Side-chain variants of a minibinder against glutaredoxin arsenate reductase

The target was a bacterial glutaredoxin arsenate reductase.

Target sequence: MHLAVDSTVRRPEIKCAGKPKVAFVCVHNSCRSQIAEALGRRLASDVFESYSAGTELKDHINPDAVRLMKQVYGIDMEQTQRSKLISDIPAPDVVVLMGCNVSCPNLAGQYTEDWGLDDPSGRSDEVFLDTIRQIEEKVIQLKRKLS

Starting sequence of the 64-residue minibinder: DPPPDFHREQIVETRRLGREALKTAKNPRYFRKEYRKRLELYARLLREEMRDDRRRRRAAGLPQ

Predicted starting complex, target first:
Amino acid sequence: MHLAVDSTVRRPEIKCAGKPKVAFVCVHNSCRSQIAEALGRRLASDVFESYSAGTELKDHINPDAVRLMKQVYGIDMEQTQRSKLISDIPAPDVVVLMGCNVSCPNLAGQYTEDWGLDDPSGRSDEVFLDTIRQIEEKVIQLKRKLS
Amino acid sequence: DPPPDFHREQIVETRRLGREALKTAKNPRYFRKEYRKRLELYARLLREEMRDDRRRRRAAGLPQ
């Protein structure tokens, strides 16, 4: 259903039974990737399944991320999410890297994006909220791309 | 495809969450600014989706 004028919007070719599985990945799986998993579940569960993982574990989700996601989006990530290794999630169809400094040679999907997001950890609430909003927009764009 | 009302539903929900957060916010300026930015985001995404849908319908010979 592509127009000559609109042919620049392309759905990635993904072969899977049912909904694609999307893995959001950062180093510790404590901030950006957890936010992306939460927003994916809230906004895009009708199109794709959302998972997150890291190459290293943390004991907890970033406290500023937990607080701000609860205050602004009404999502309590601590009830349903935790830092996980790549081996702890199902094999994904789509891999989304949150930004530079992540190397995942053992994690490959049929389609990969790098969102190039700065790490907001330890930064002001304004910086943190800006990153969360960027993730929200990118989740919605991914939903449309995978529809 | 996503339901046609998705972005409109997010606008309504964002307004609801903003009103609730502002009742208890110690620094309401940040939260008003943040909810305004989110509402602007969803309004833009709605307009983009409506434009893309019109282009798809025109190419397929469907009513505008």

All structures and binding outcomes described here were predicted by computation, and none came from an experiment.

The first variant, E34Q/R44K, altered the binder's second helix, with the starting design as the baseline. Binder E34 had rested against target V72 and L129 and formed a salt bridge with R133, while binder R44 had paired with target E137. With both mutations, the complex was predicted to be less stable. No reliable bound structure emerged. Glutamine lacks the charge for a salt bridge and lysine has less reach than arginine, so either mutation could have been responsible.

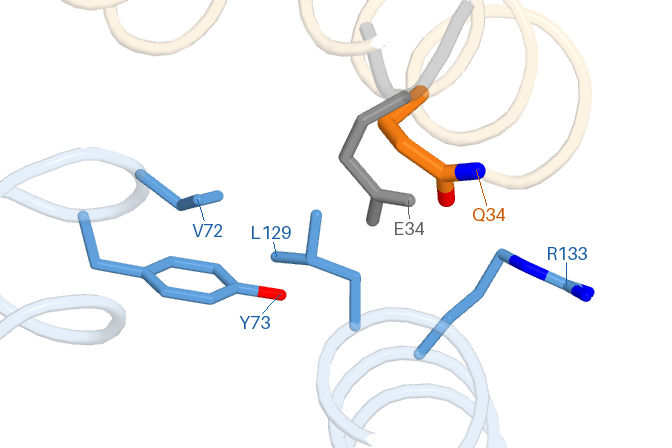
E34Q is shown with the old side chain in gray, the new one in orange, and target V72, Y73, L129 and R133 in blue. In every panel, a dashed line is a polar contact in that particular model; the text counts only contacts that most of the models share.

R56Q, toward the end of the second helix, removed a positive charge that had lain near target R144. It appeared inconsequential for predicted binding, and the baseline was kept. The glutamine only grazed target V9 and R144, and the repulsion it relieved had presumably cost little.

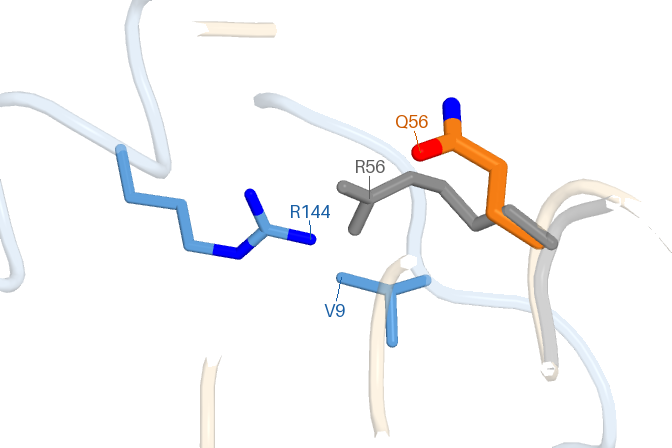
R56Q is shown near target V9 and R144, with the old binder superimposed on the new pose.

K37L replaced a second-helix lysine that had leaned on target R133 despite their like charges. The computed verdict was neutral, and the mutation was not retained. Leucine maintained the contact with R133, suggesting that a hydrocarbon chain served here with or without a terminal charge.

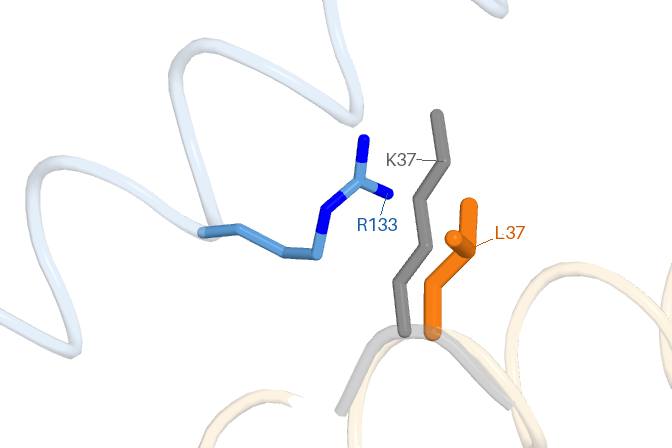
K37L is shown beside target R133.

R56E reversed the charge of the binder arginine near target R144. Swapped into the baseline, it left modelled binding about the same and was set aside. The glutamate found no lasting partner, although binder P2 now touched target R144. Opposite charge alone was apparently not enough to establish a salt bridge.

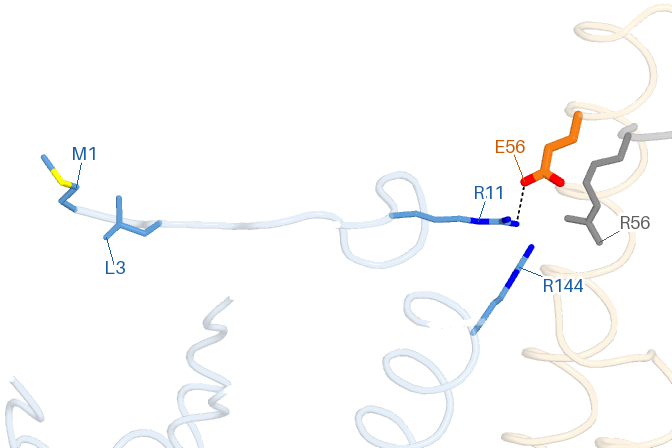
R56E is shown with target M1, L3, R11 and R144.

R55N changed the adjacent binder arginine, which had made no persistent contact with the target. The prediction was that binding would probably be unaffected, and the baseline stood. Asparagine made no persistent contact either, as expected of a position outside the main interface.

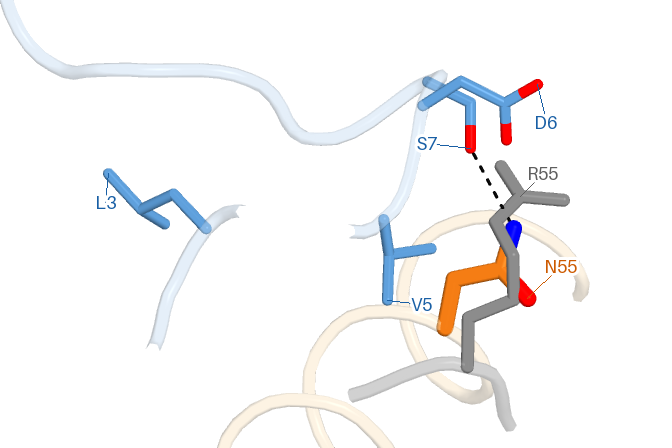
R55N is shown with target L3, V5, D6 and S7.

L17W/K33Y involved both helices. Binder L17, in the first, had lain against target Y73, and binder K33, in the second, had formed a salt bridge with target E126. The pair compromised predicted affinity and was dropped. The binder could not be placed with confidence. Tryptophan may have been too bulky, or the ion pair may have been missed, but neither mutation was examined alone.

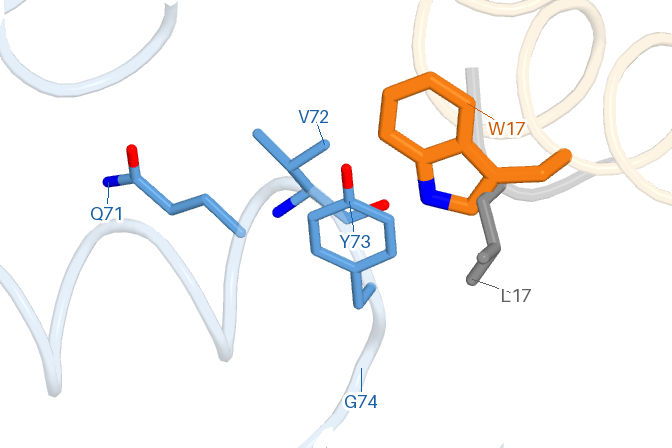
L17W is shown with target Q71, V72, Y73 and G74.

R55Y put an aromatic ring in place of the binder's unengaged R55. With this mutation, the complex was expected to be about as stable as before, so arginine stayed. The tyrosine brushed target D6 and S7, probably too lightly to matter.

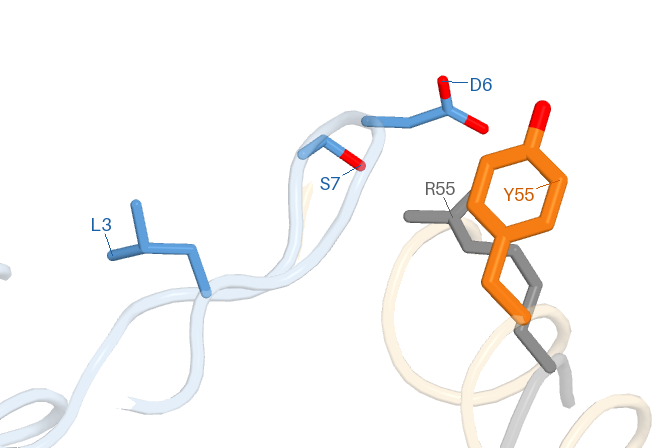
R55Y is shown with target L3, D6 and S7.

E34I/R38K altered consecutive turns of the second helix. Binder E34 had contacted target V72, L129 and R133. Binder R38 had hydrogen-bonded to the target's V72 backbone and to Y73, packed against Y73 and R133, and formed a salt bridge with E136. In the model the combination seemed unfavorable to binding, and it was discarded. No dependable pose was obtained. Lysine cannot reproduce the spread of hydrogen bonds made by a guanidinium group, a plausible cause, though the isoleucine could also have contributed.

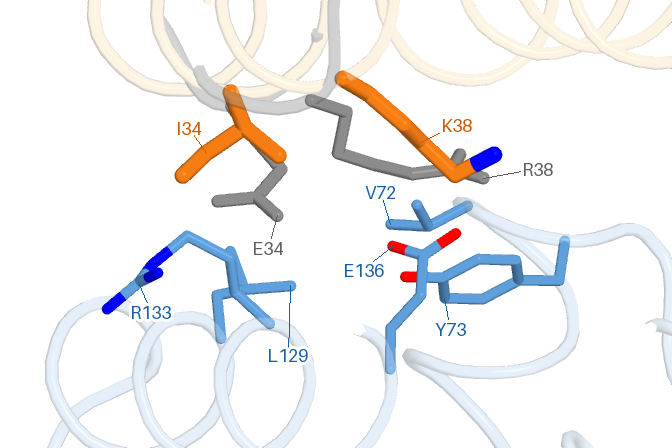
E34I/R38K is shown with target V72, Y73, L129, R133 and E136.

L45Q introduced an amide where a second-helix leucine had met target I140. The computed verdict was detrimental, and leucine was kept. The bound arrangement was uncertain, but a polar group would likely be a poor partner for the purely hydrocarbon side chain of I140.

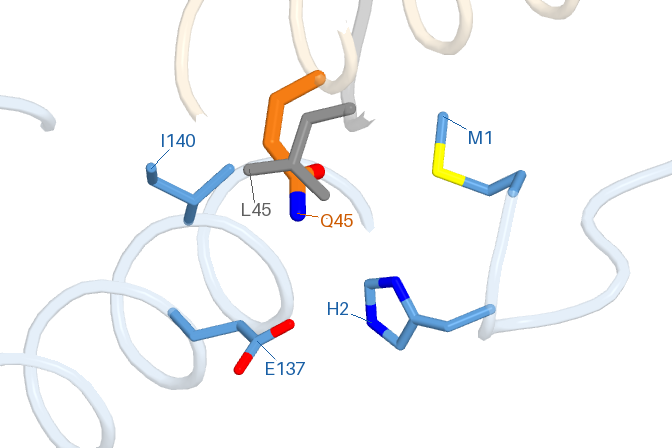
L45Q is shown with target M1, H2, E137 and I140.

Y35E replaced a second-helix tyrosine that had covered target V72 and hydrogen-bonded to the backbone of Q71 and V72. Introduced into the baseline, it impaired predicted binding and went no further. There was no trustworthy complex to inspect. Glutamate presumably gave up the ring's packing while placing a charge, costly to strip of water, beside a nonpolar side chain.

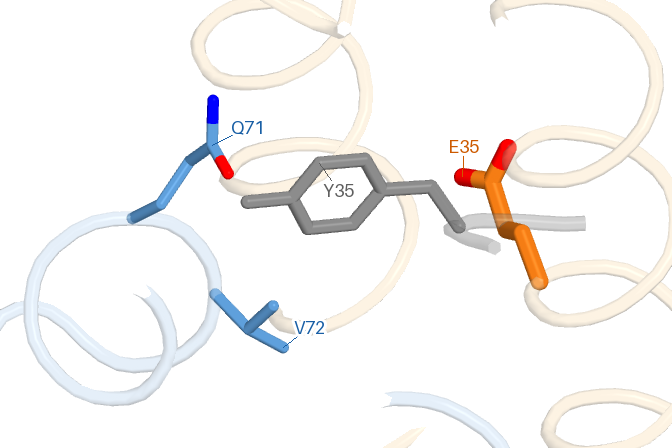
Y35E is shown with target Q71 and V72.

R38I put a branched hydrocarbon in place of the binder arginine that had linked target V72, Y73, R133 and E136. The calculation indicated that binding would probably be compromised, and the baseline was unchanged. Although no pose could be trusted, an isoleucine side chain offers neither hydrogen bonds nor charge, which likely explained the loss.

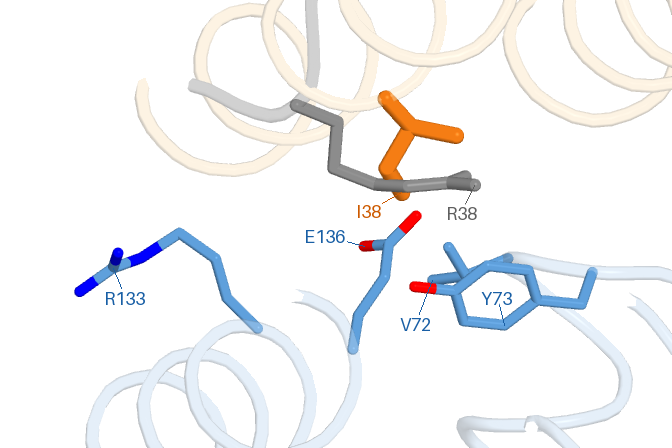
R38I is shown with target V72, Y73, R133 and E136.

R38N/R56D combined a short amide at that same junction with an acid at the binder position near target R144. These mutations lowered predicted affinity and were rejected. The binder's placement was unresolved. Since position 56 had tolerated glutamine and glutamate, suspicion fell mainly on the loss of R38, whose reach and charge asparagine lacks.

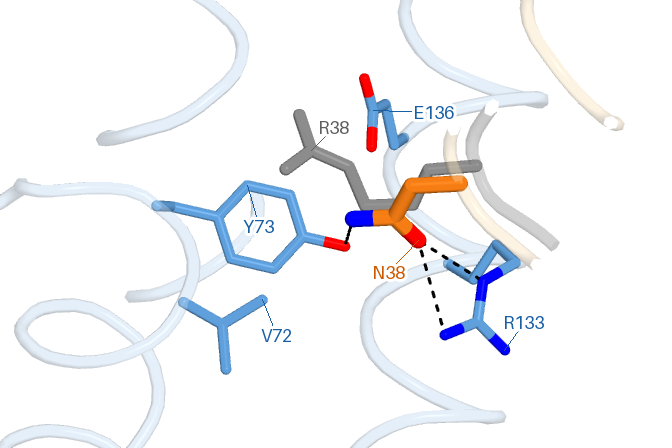
R38N is shown with target V72, Y73, R133 and E136.

Y42M removed a second-helix tyrosine that had hydrogen-bonded to target E136 and lain across E136 and I140. Once the binder acquired it, the modelled complex was less stable, so tyrosine remained. No convincing structure resulted. Methionine has neither the hydroxyl nor the flat ring, and either could have been needed.

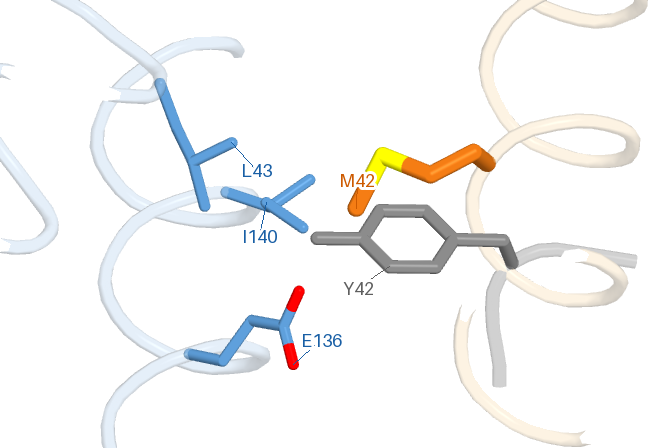
Y42M is shown with target L43, E136 and I140.

E34T shortened and neutralized the binder glutamate that had touched target V72 and L129 and paired with R133. It seemed to make little difference to computed binding and was not adopted. Threonine preserved the V72 and L129 contacts without the salt bridge. Binder R38 lost its hydrogen bond to target Y73 and its packing against R133, while binder K37 no longer held its charge near R133. Losses and relief may have cancelled. The salt bridge thus looked dispensable, and its removal alone probably did not explain the earlier double mutants involving position 34.

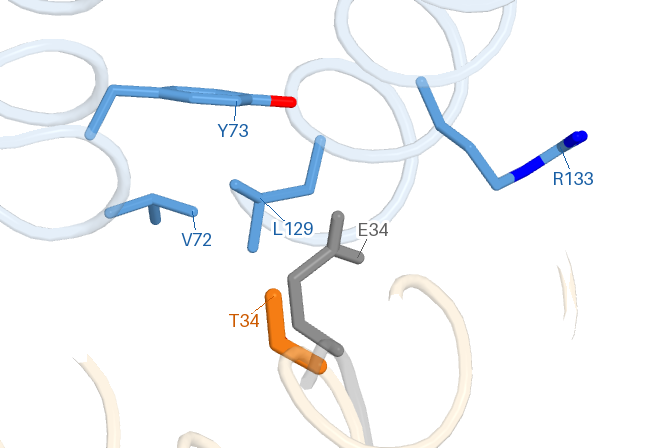
E34T is shown with target V72, Y73, L129 and R133.

Y35F deleted the hydroxyl from the binder tyrosine that had bonded to the backbone of target Q71 and V72. The predicted verdict was beneficial, and this variant became the baseline. Phenylalanine still packed against V72, with the hydrogen bonds gone. Those bonds may not have repaid the cost of removing water from the hydroxyl. Taken with Y35E, the result suggested that the nonpolar ring was the useful part.

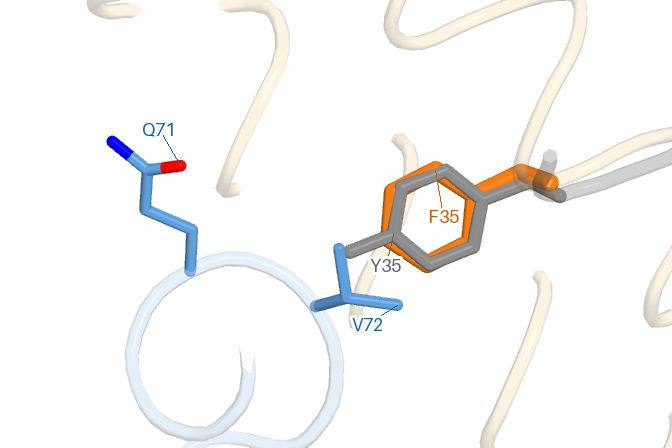
Y35F is shown with target Q71 and V72.

L41M changed a leucine in the middle of the second helix that, in this baseline, had contacted target E137. Added alongside F35, it boosted modelled binding and was carried forward. Methionine reached target R133 and E136 as well as E137. Its longer, flexible chain probably fitted better along the methylene groups of these charged residues, which offer nonpolar surface beneath their polar tips.

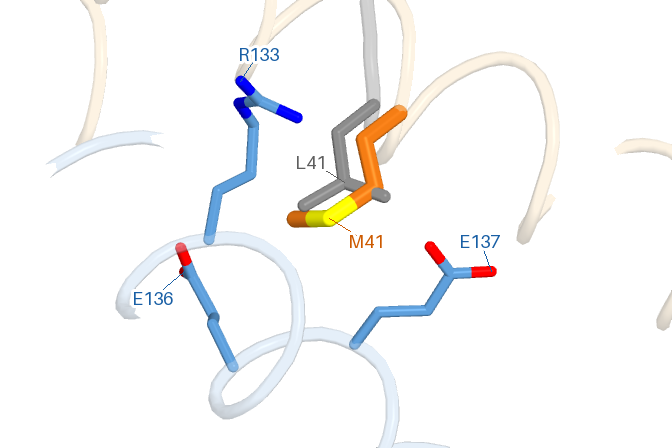
L41M is shown with target R133, E136 and E137.

P3M replaced a proline at the start of the first helix that had had no regular target contact. The model indicated that binding would probably be improved, and the mutation joined the baseline. Methionine lay against target K143 and R144. Binder F6 also gained contact with target K143, while binder L45 lost one with target E137. The likely benefit was an extension of the interface over the hydrocarbon stems of the basic side chains.

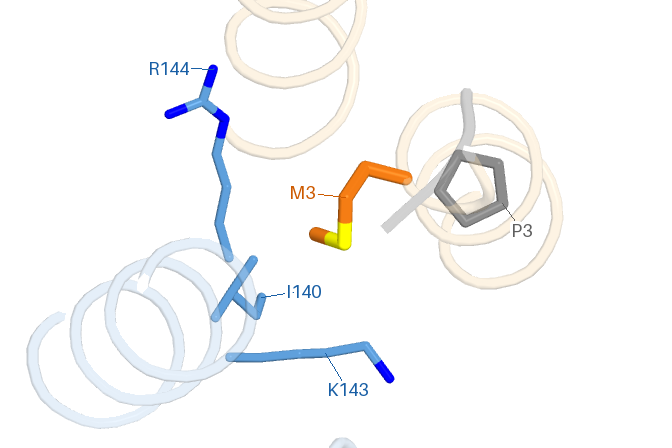
P3M is shown with target I140, K143 and R144.

F35P/R55L exchanged the binder ring resting on target V72 and an arginine that by then skimmed target T8. The pair reduced predicted affinity and was not kept. Proline made no sustained contact, leucine still only skimmed T8, and the binder shifted. Binder Q10, L17 and F31 gained contacts with target R144, L43 and L68, respectively, but binder M3 left target K143 and R144, and binder F6 left target L43. Given the earlier tolerance at position 55, proline was the likelier cause, since it removes the ring and tends to distort a helix.

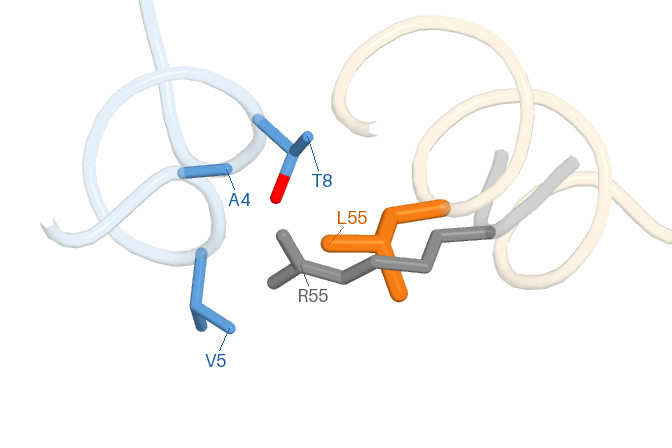
R55L is shown with target A4, V5 and T8.

Y30L/F31I made two aromatic residues early in the second helix aliphatic. Binder Y30 had touched target D125 and L129, and binder F31 had touched target Q71 and V72. With both mutations in place, the complex was predicted to be more stable, and both were retained. Binder L30 kept the tyrosine's partners and added target E126, whereas binder I31 contacted only target Q71. Smaller side chains may have let this end of the helix settle more comfortably, but the contacts did not clearly explain the gain, and neither mutation could be credited separately.

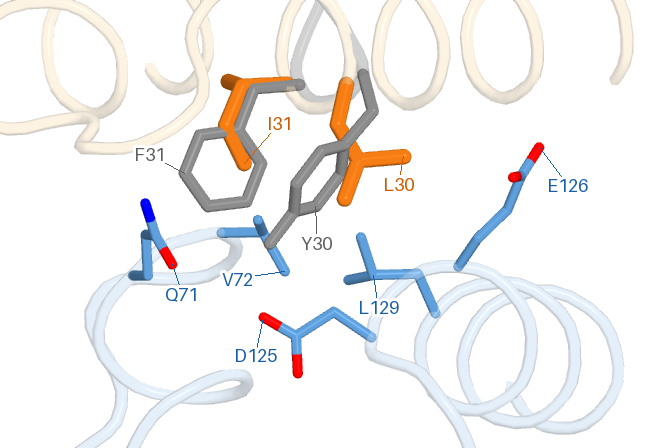
Y30L/F31I is shown with target Q71, V72, D125, E126 and L129.

The best design overall carried P3M/Y30L/F31I/Y35F/L41M. Its predicted binding was far better than that of the starting design, and its interface was modelled with confidence.

Final sequence: DPMPDFHREQIVETRRLGREALKTAKNPRLIRKEFRKRLEMYARLLREEMRDDRRRRRAAGLPQ

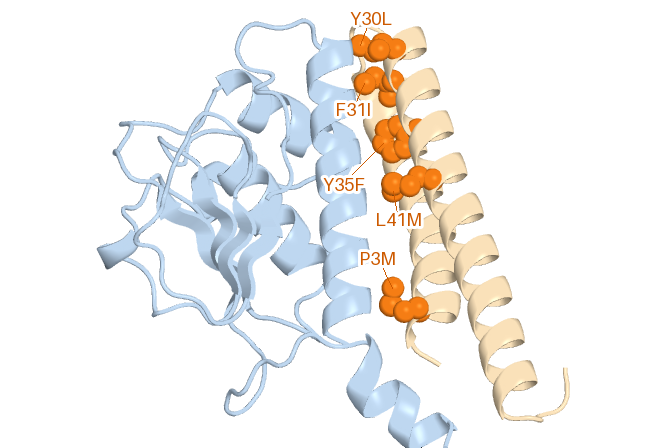
The whole final complex is shown with the target in pale blue, the binder in pale orange, and side chains that differ from the start as orange spheres.

Taken together, the predictions favored a binder with polar anchors on its second helix and nonpolar packing around them. The anchors were an arginine at binder position 38, engaging the target's V72 backbone, Y73, R133 and E136, and a tyrosine at position 42, engaging target E136 and I140. Around them, the preferred residues were phenylalanine at 35 against target V72, leucine at 45 against target I140, methionine at 41 along target E136 and E137, and methionine at 3 along target K143 and R144. Leucine and isoleucine were favored as a pair at 30 and 31.

The best model also retained binder F6 against target L43, I140 and K143, binder L17 against target Y73, and salt bridges from binder K33 to target E126, E34 to R133, R44 to E137, and E49 and D52 to R144, although none of these was shown to be individually necessary. Threonine at binder position 34, leucine at 37 and the single mutations at 55 and 56 made little predicted difference. The predictions argued against replacing R38 or Y42, placing an acid or proline at 35, or making position 45 polar, and against the pairs L17W/K33Y and E34Q/R44K.